Q: How can a small helical protein grip a site made mostly of loops, where greasy side chains lie among charges and exposed backbone? The target is the flagellar assembly factor FliW from Oceanirhabdus, and the binder has 63 residues.

Target sequence: MELISKVHGKIEYTENEVIRFGKGLLGFEGLNNFIIKEIEGNPIFKLMHSLDNMDVAFVIISTFECEKHYEIKLNEDTLSGLQIYEPSDVVLYSIVTLHSEMKNITANLRAPLAVNIKKNLGEQIIINKEEYLVKHPIFKGVTECL

Starting binder: MVEEMKKLLKWARSQKERNPQFKLQFRVNIIAYALLIQLYGGSKEAKELLREAIKLWKEVEKQ

The predicted pose of the binder on its target:
Amino acid sequence: MELISKVHGKIEYTENEVIRFGKGLLGFEGLNNFIIKEIEGNPIFKLMHSLDNMDVAFVIISTFECEKHYEIKLNEDTLSGLQIYEPSDVVLYSIVTLHSEMKNITANLRAPLAVNIKKNLGEQIIINKEEYLVKHPIFKGVTECL
Amino acid sequence: MVEEMKKLLKWARSQKERNPQFKLQFRVNIIAYALLIQLYGGSKEAKELLREAIKLWKEVEKQ
Repeated sequence: MELISKVHGKIEYTENEVIRFGKGLLGFEGLNNFIIKEIEGNPIFKLMHSLDNMDVAFVIISTFECEKHYEIKLNEDTLSGLQIYEPSDVVLYSIVTLHSEMKNITANLRAPLAVNIKKNLGEQIIINKEEYLVKHPIFKGVTECL
Repeated sequence: MVEEMKKLLKWARSQKERNPQFKLQFRVNIIAYALLIQLYGGSKEAKELLREAIKLWKEVEKQ
């Protein structure tokens, strides 16, 4: 199967790579089918592309790469809806917002994506902790090194 | 890290078309290595390669 993205070109995928977001994403509630693909040569960021809207894609990072002490508790509705039975069933991703200046590149730590990697089910969840920002900077004062 | 950054630069210089796919891939890879250096540190050579990649990106961005 193949997806033709205006920005990302031709992306090949198989049906078993399709991840279902039954509730969609915040601001994209009608988009329910996504793929997550590696970005060639990139050890950290991935591409999450909608299969329902060819203009919608996100750069994502593992939430723990941004914040090693990231702590969440998934509620029972999320656990049952994603069919999560043990910690190894779930991966957390954060949507990255790119910017021309490195200091303004952010990850959304307030609303991570919880993905059951075995069942290909996902949900965007909201974490009610004040230290987790929607626009959390991923670079801490490194502009001089760049 | 250093060897992979050398591959990134070789790849970027070899691209004949600087289309949006190339620009996104190159930019996101630069950001990835900058973040890895912030998180885990980098050798002097890795930092020099990052500066070289950013310089090339600024040329690419103008196109």

A: It has to cover the greasy parts while giving buried polar groups a partner. The structures here are computed, and each effect comes from comparing predicted interfaces, so nothing is measured.

Q: On the binder's second helix, Q25 hydrogen-bonds to target E40's backbone, while V28 touches target F45 and makes a backbone bond to N42. Does Q25R/V28M raise, lower or preserve predicted binding?

A: It raises it, making this the best design so far. R25 forms a salt bridge with target E40, and M28 adds target I39, V59 and L98 to valine's contacts. Either charge pairing or fuller hydrophobic packing could explain the gain.

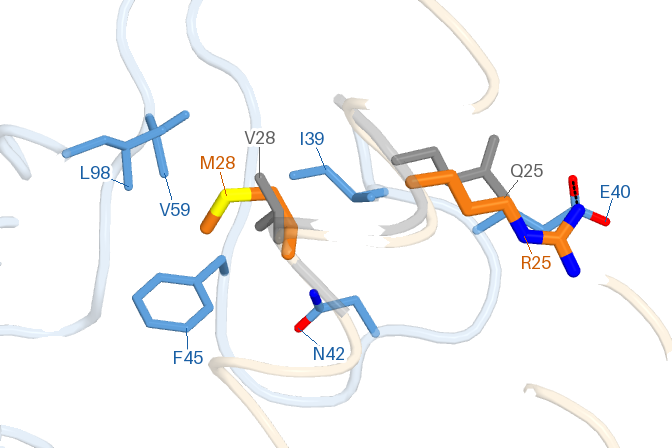
Q25R/V28M near target I39, E40, F45, V59 and L98, with old side chains gray, new ones orange and target residues blue. These views use one predicted model apiece and draw its polar contacts as dashes; some don't hold up in repeat predictions, and the text doesn't count them.

Q: R25 pairs with target E40, and L50, on the binder's third helix, touches target L146. Would R25E/L50F be expected to raise or lower binding?

A: Lower it sharply, most likely. No reliable complex emerges. Glutamate facing target E40 plausibly turns attraction into repulsion, though L50F may contribute.

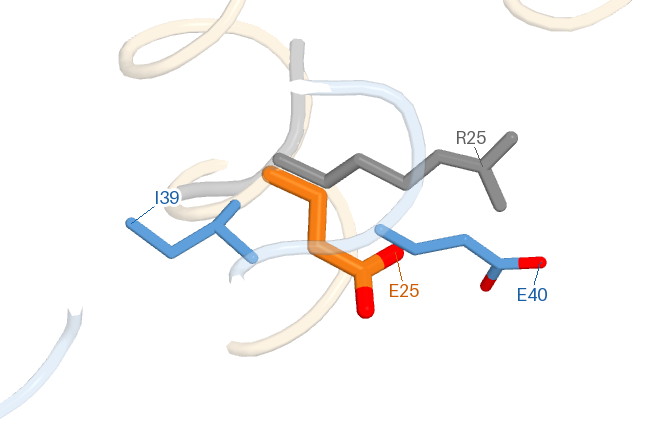
R25E, overlaid on the earlier pose, beside target I39 and E40.

Q: Binder Q38 hydrogen-bonds to the backbone of target I138 and K140 and rests on F139. Would you expect Q38R to loosen the hold?

A: Yes, the predicted hold loosens greatly, leaving the binder's placement uncertain. Glutamine's amide both donates and accepts hydrogen bonds, whereas the longer arginine only donates and probably fits this backbone poorly.

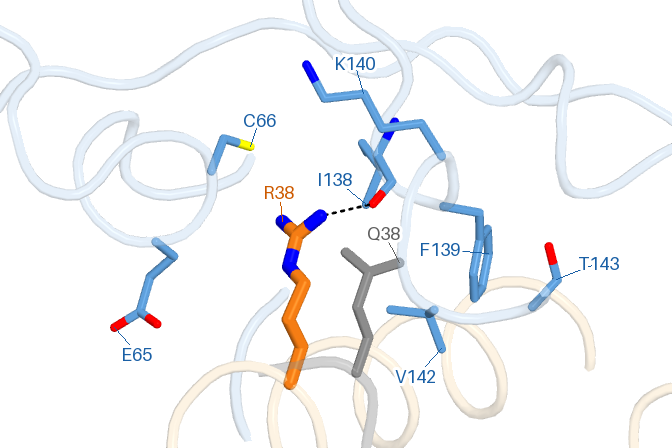
Q38R near target I138, F139 and K140.

Q: Binder I31 sits against target F45, I105 and F139, while binder L39 grazes target E65. Does I31A/L39G reduce binding?

A: Yes, the predicted drop is large, with no dependable pose. Alanine may leave a hydrophobic gap, and glycine may destabilize the helix.

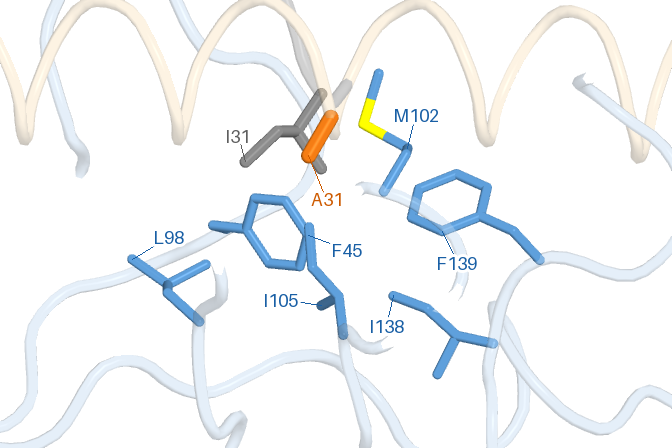
I31A among target F45, I105 and F139.

Q: What would you expect from L50F alone, at the binder's contact with target L146?

A: Expect weaker binding, likely. F50 keeps that contact and reaches target M102, which binder I54 stops touching, so the ring may just displace a neighbor. This milder loss suggests R25E added to the earlier one.

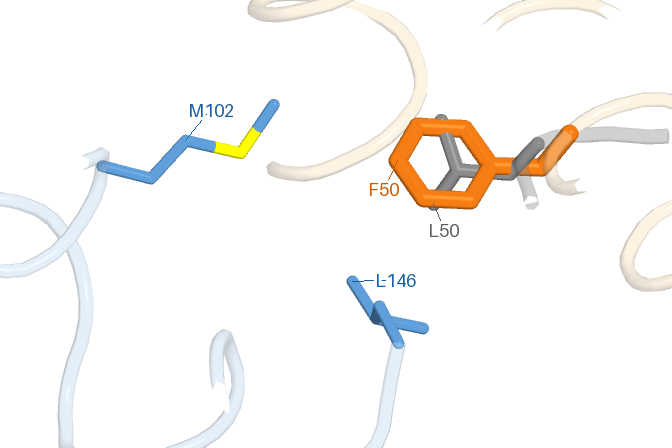
L50F beside target M102 and L146.

Q: Binder M28 nestles among target I39, F45, V59 and L98, and binder Y33 brushes target G41. Should M28F/Y33F be considered a gain-of-binding variant?

A: No, it is predicted to lose heavily and finds no convincing pose. A rigid ring may not fit where methionine bends, but removing tyrosine's hydroxyl could also matter.

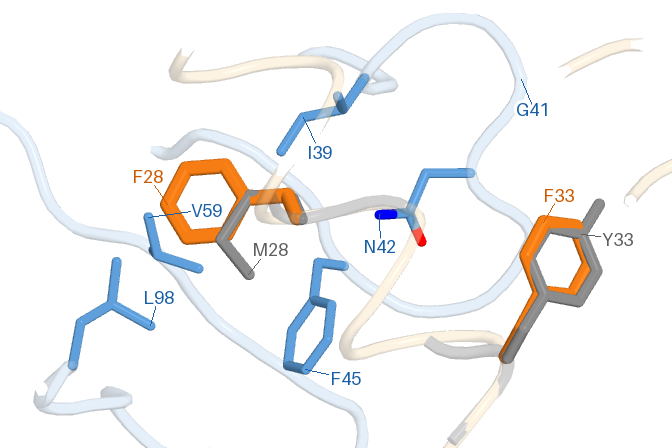
M28F/Y33F near target I39, G41, F45, V59 and L98.

Q: M28L/L36H changes that same methionine and a binder leucine lying against target I44. Does it raise, lower or preserve binding?

A: It preserves predicted binding, so the best design so far stands. L28 keeps target V59 and L98 but loses I39 and F45, and H36 only skims I44. New hydrogen bonds from binder N29 and Y33 may compensate.

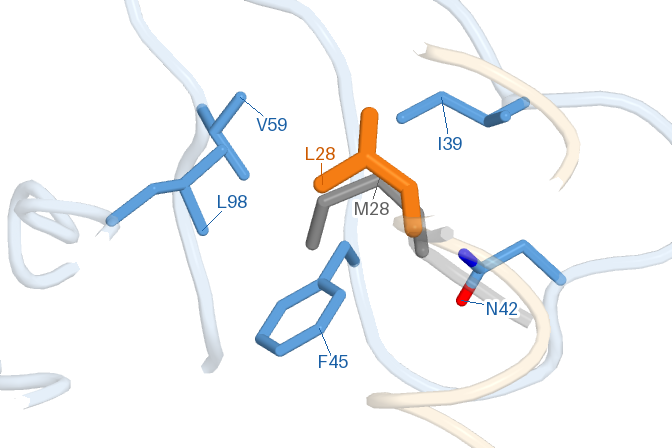
M28L near target I39, F45, V59 and L98.

Q: Binder L50 touches target L146, while binder R51 has no lasting contact. Would L50I/R51W be expected to raise or lower binding?

A: Neither; it would likely stay about level, and the pair is not kept. I50 loses its contact while W51 settles on target C145 and L146, perhaps an even trade.

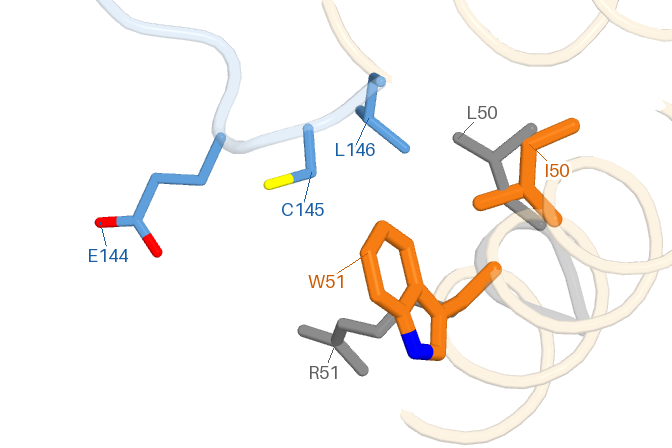
L50I/R51W near target C145 and L146.

Q: Would you expect I31L to loosen the binder's hold, given that isoleucine meets target F45, I105 and F139?

A: No, the predicted hold tightens, and this becomes the best design so far. L31 keeps those partners and also touches target M102. Leucine has the same size but branches farther from the backbone, which probably suits both this hollow and the helix.

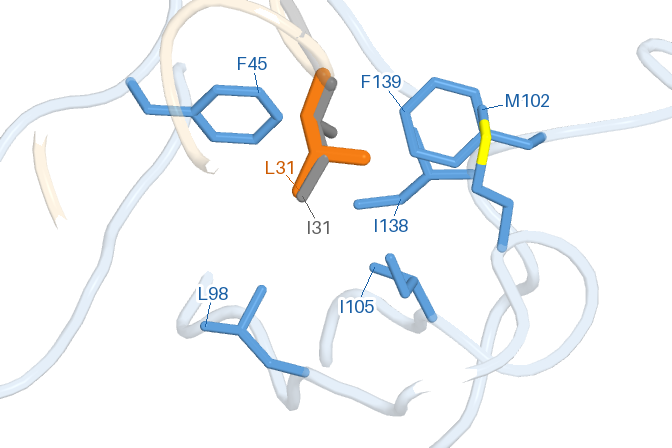
I31L among target F45, M102, I105 and F139.

Q: Binder Q38 still bonds to the backbone of target I138 and K140, and touches F139 and V142. Does Q38W reduce binding?

A: Yes, predicted binding falls steeply. W38 lies against target G141 and V142, and both hydrogen bonds are gone. As with arginine, a bigger side chain seems unable to replace the amide.

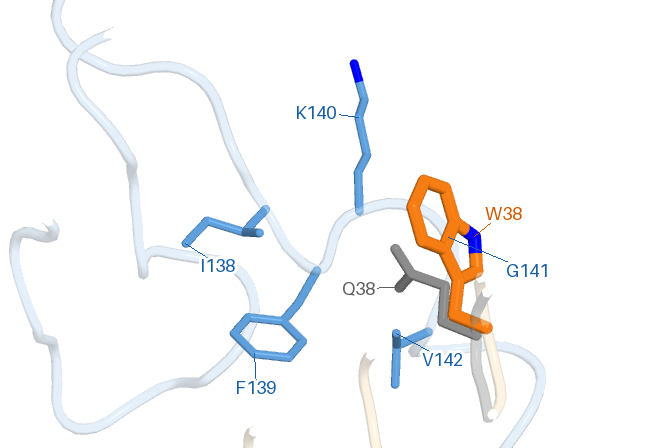
Q38W near target I138, K140, G141 and V142.

Q: Binder A32 tucks against target P43, I44 and F45, while binder K58 has no steady partner. What would you expect from A32N/K58V?

A: Expect much weaker binding, likely. N32 touches only target N42, binder N29 loses its bond to that residue's backbone, and V58 remains unengaged. A larger polar group may disturb this snug spot, though valine could also weaken the third helix.

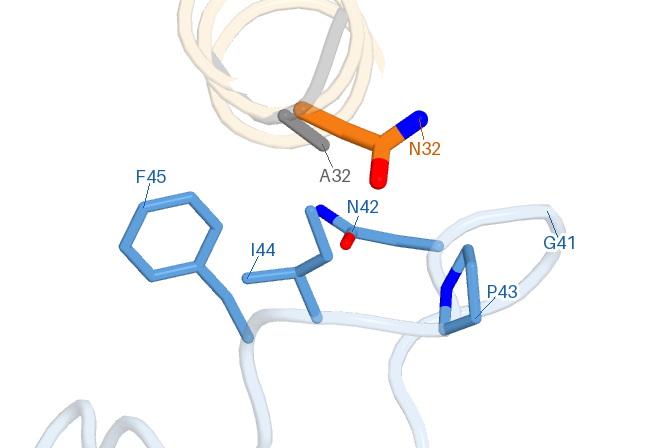
A32N beside target N42, P43, I44 and F45.

Q: R27S/A32M changes that alanine and a binder arginine bonded to target H99's backbone. Should it count as a gain-of-binding variant?

A: No, it loses binding in the prediction. S27 makes no stable contact. M32 keeps alanine's partners and adds target N42, yet binder N29 again loses its backbone bond there. Crowding, the missing arginine or both may be responsible.

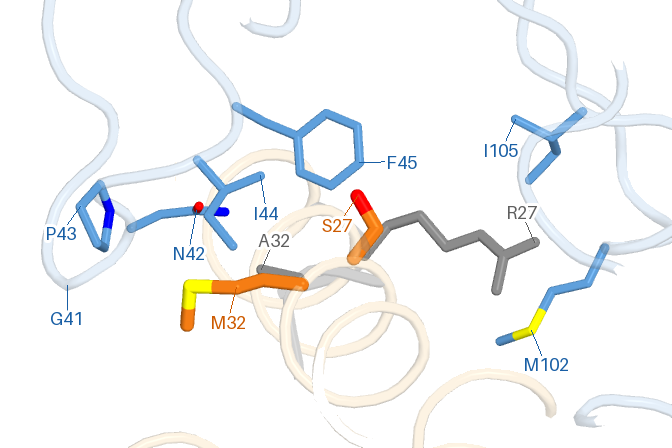
R27S/A32M near target N42, P43, I44, F45 and M102.

Q: Binder R25 pairs with target E40, and binder N29 bonds to the backbone of E40 and N42. Does R25M/N29K raise, lower or preserve binding?

A: It lowers predicted binding drastically, with no trustworthy pose. Methionine cannot form the salt bridge, and lysine probably cannot reproduce the short amide's hydrogen bonds. Their separate costs are unknown.

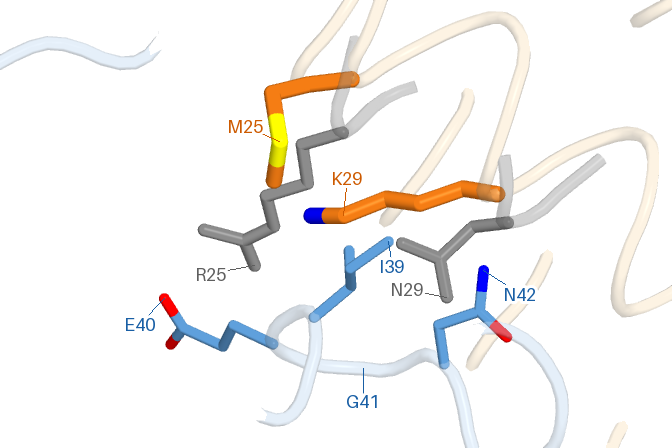
R25M/N29K beside target E40, G41 and N42.

Q: Binder N29 and Q38 bond to the target's backbone around N42 and K140, respectively. Would N29Y/Q38W be expected to raise or lower binding?

A: Lower it greatly, most likely, and the binder has no well-defined placement. Bulky rings replace both amides, but Q38W is already costly alone, so this says little about tyrosine.

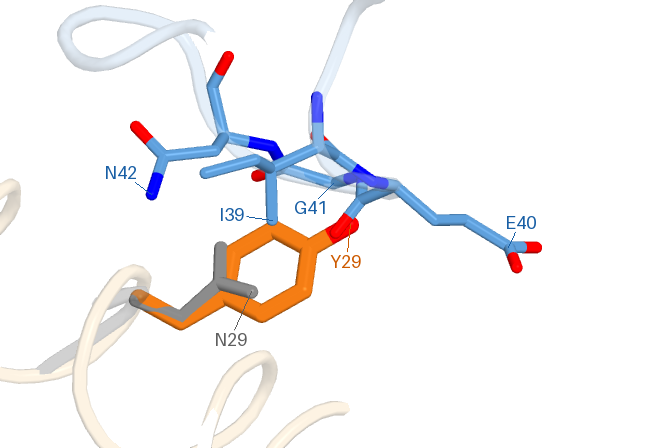
N29Y, overlaid on the earlier pose, beside target E40, G41 and N42.

Q: Binder P20 only brushes target V7. Would you expect P20A to loosen the hold?

A: No, the predicted hold is essentially unchanged, and proline stays. A20 is just as peripheral, while binder Q21 shifts its hydrogen bond from target V7's backbone to H8's. This position seems to contribute little.

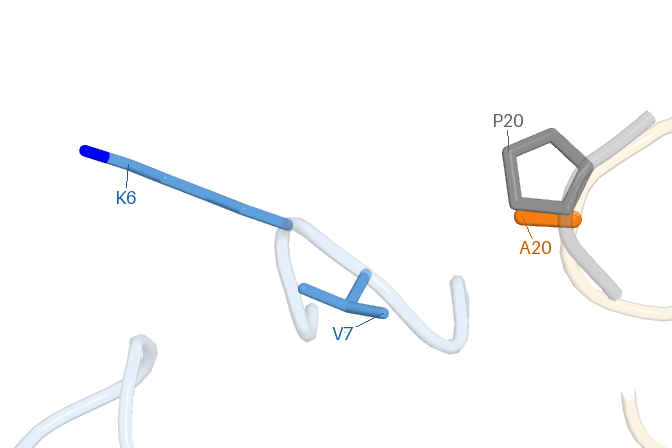
P20A near target K6 and V7.

Q: Binder L24 rests on target H8, and binder L39 scarcely reaches target E65. Does L24F/L39K reduce binding?

A: No, it increases predicted binding, giving a new best design so far. F24 keeps target H8 and extends to I39 and V59, while K39 forms a salt bridge with target E65 and bonds to its backbone. Both look well matched, but neither is assessed alone.

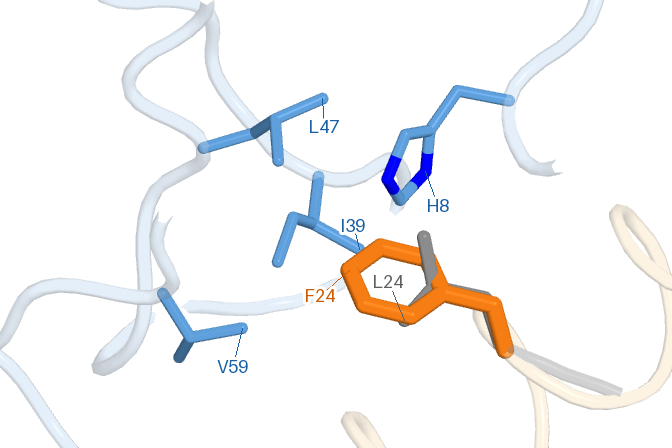
L24F near target H8, I39, L47 and V59.

Q: Binder L31 contacts target F45, M102, I105 and F139, and binder L36 contacts target I44. What would you expect from L31A/L36N?

A: Expect far weaker binding, likely. A31 retains only target F45 and F139, and N36 hardly meets I44. Histidine was tolerated at 36 in another pair, which points toward an underfilled hollow at 31 without proving it.

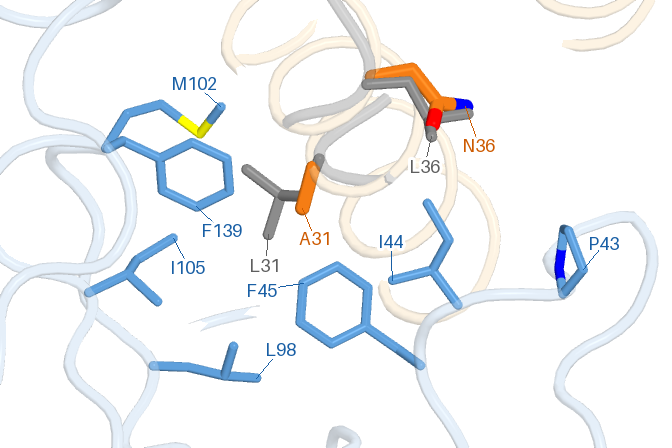
L31A/L36N near target I44, F45, M102, I105 and F139.

Q: Binder R25 pairs with target E40, and binder Q38 bonds to the backbone of target I138 and K140. Should R25F/Q38A be considered a gain-of-binding variant?

A: No, it is predicted to lose binding. F25 lies on target I39 and E40, and A38 touches V142. This packing apparently cannot repay the lost salt bridge and hydrogen bonds.

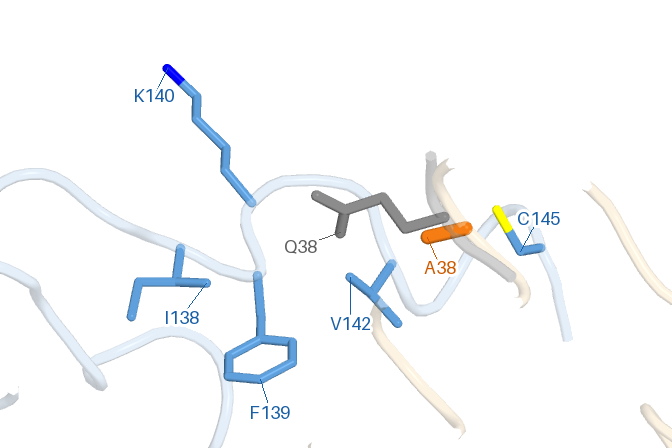
Q38A near target I138, F139, K140 and V142.

Q: Which design comes out best overall?

A: The one carrying L24F/Q25R/V28M/I31L/L39K. It is predicted to bind far better than the start, with a confidently modelled interface.

Final binder: MVEEMKKLLKWARSQKERNPQFKFRFRMNILAYALLIQKYGGSKEAKELLREAIKLWKEVEKQ

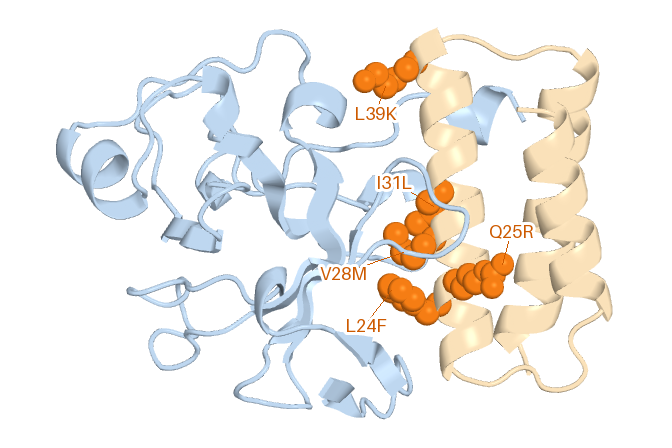
The final complex, with the target pale blue, the binder pale orange and side chains changed from the start as orange spheres.

Q: What does this target want from a binder?

A: The predictions favor a helix with closely fitted hydrophobic side chains: leucine at 31 against target F45, M102, I105 and F139, methionine or perhaps leucine at 28, phenylalanine at 24 near target I39 and V59, and a small alanine at 32. Around these, they favor amides at 29 and 38 to bond with the target's backbone, and positive charges at 25 and 39 facing target E40 and E65.

They disfavor arginine or tryptophan at 38 and phenylalanine at 50. On the weaker evidence of paired substitutions, they also argue against an acid at 25, a ring at 28, alanine at 31, and larger side chains at 29 or 32.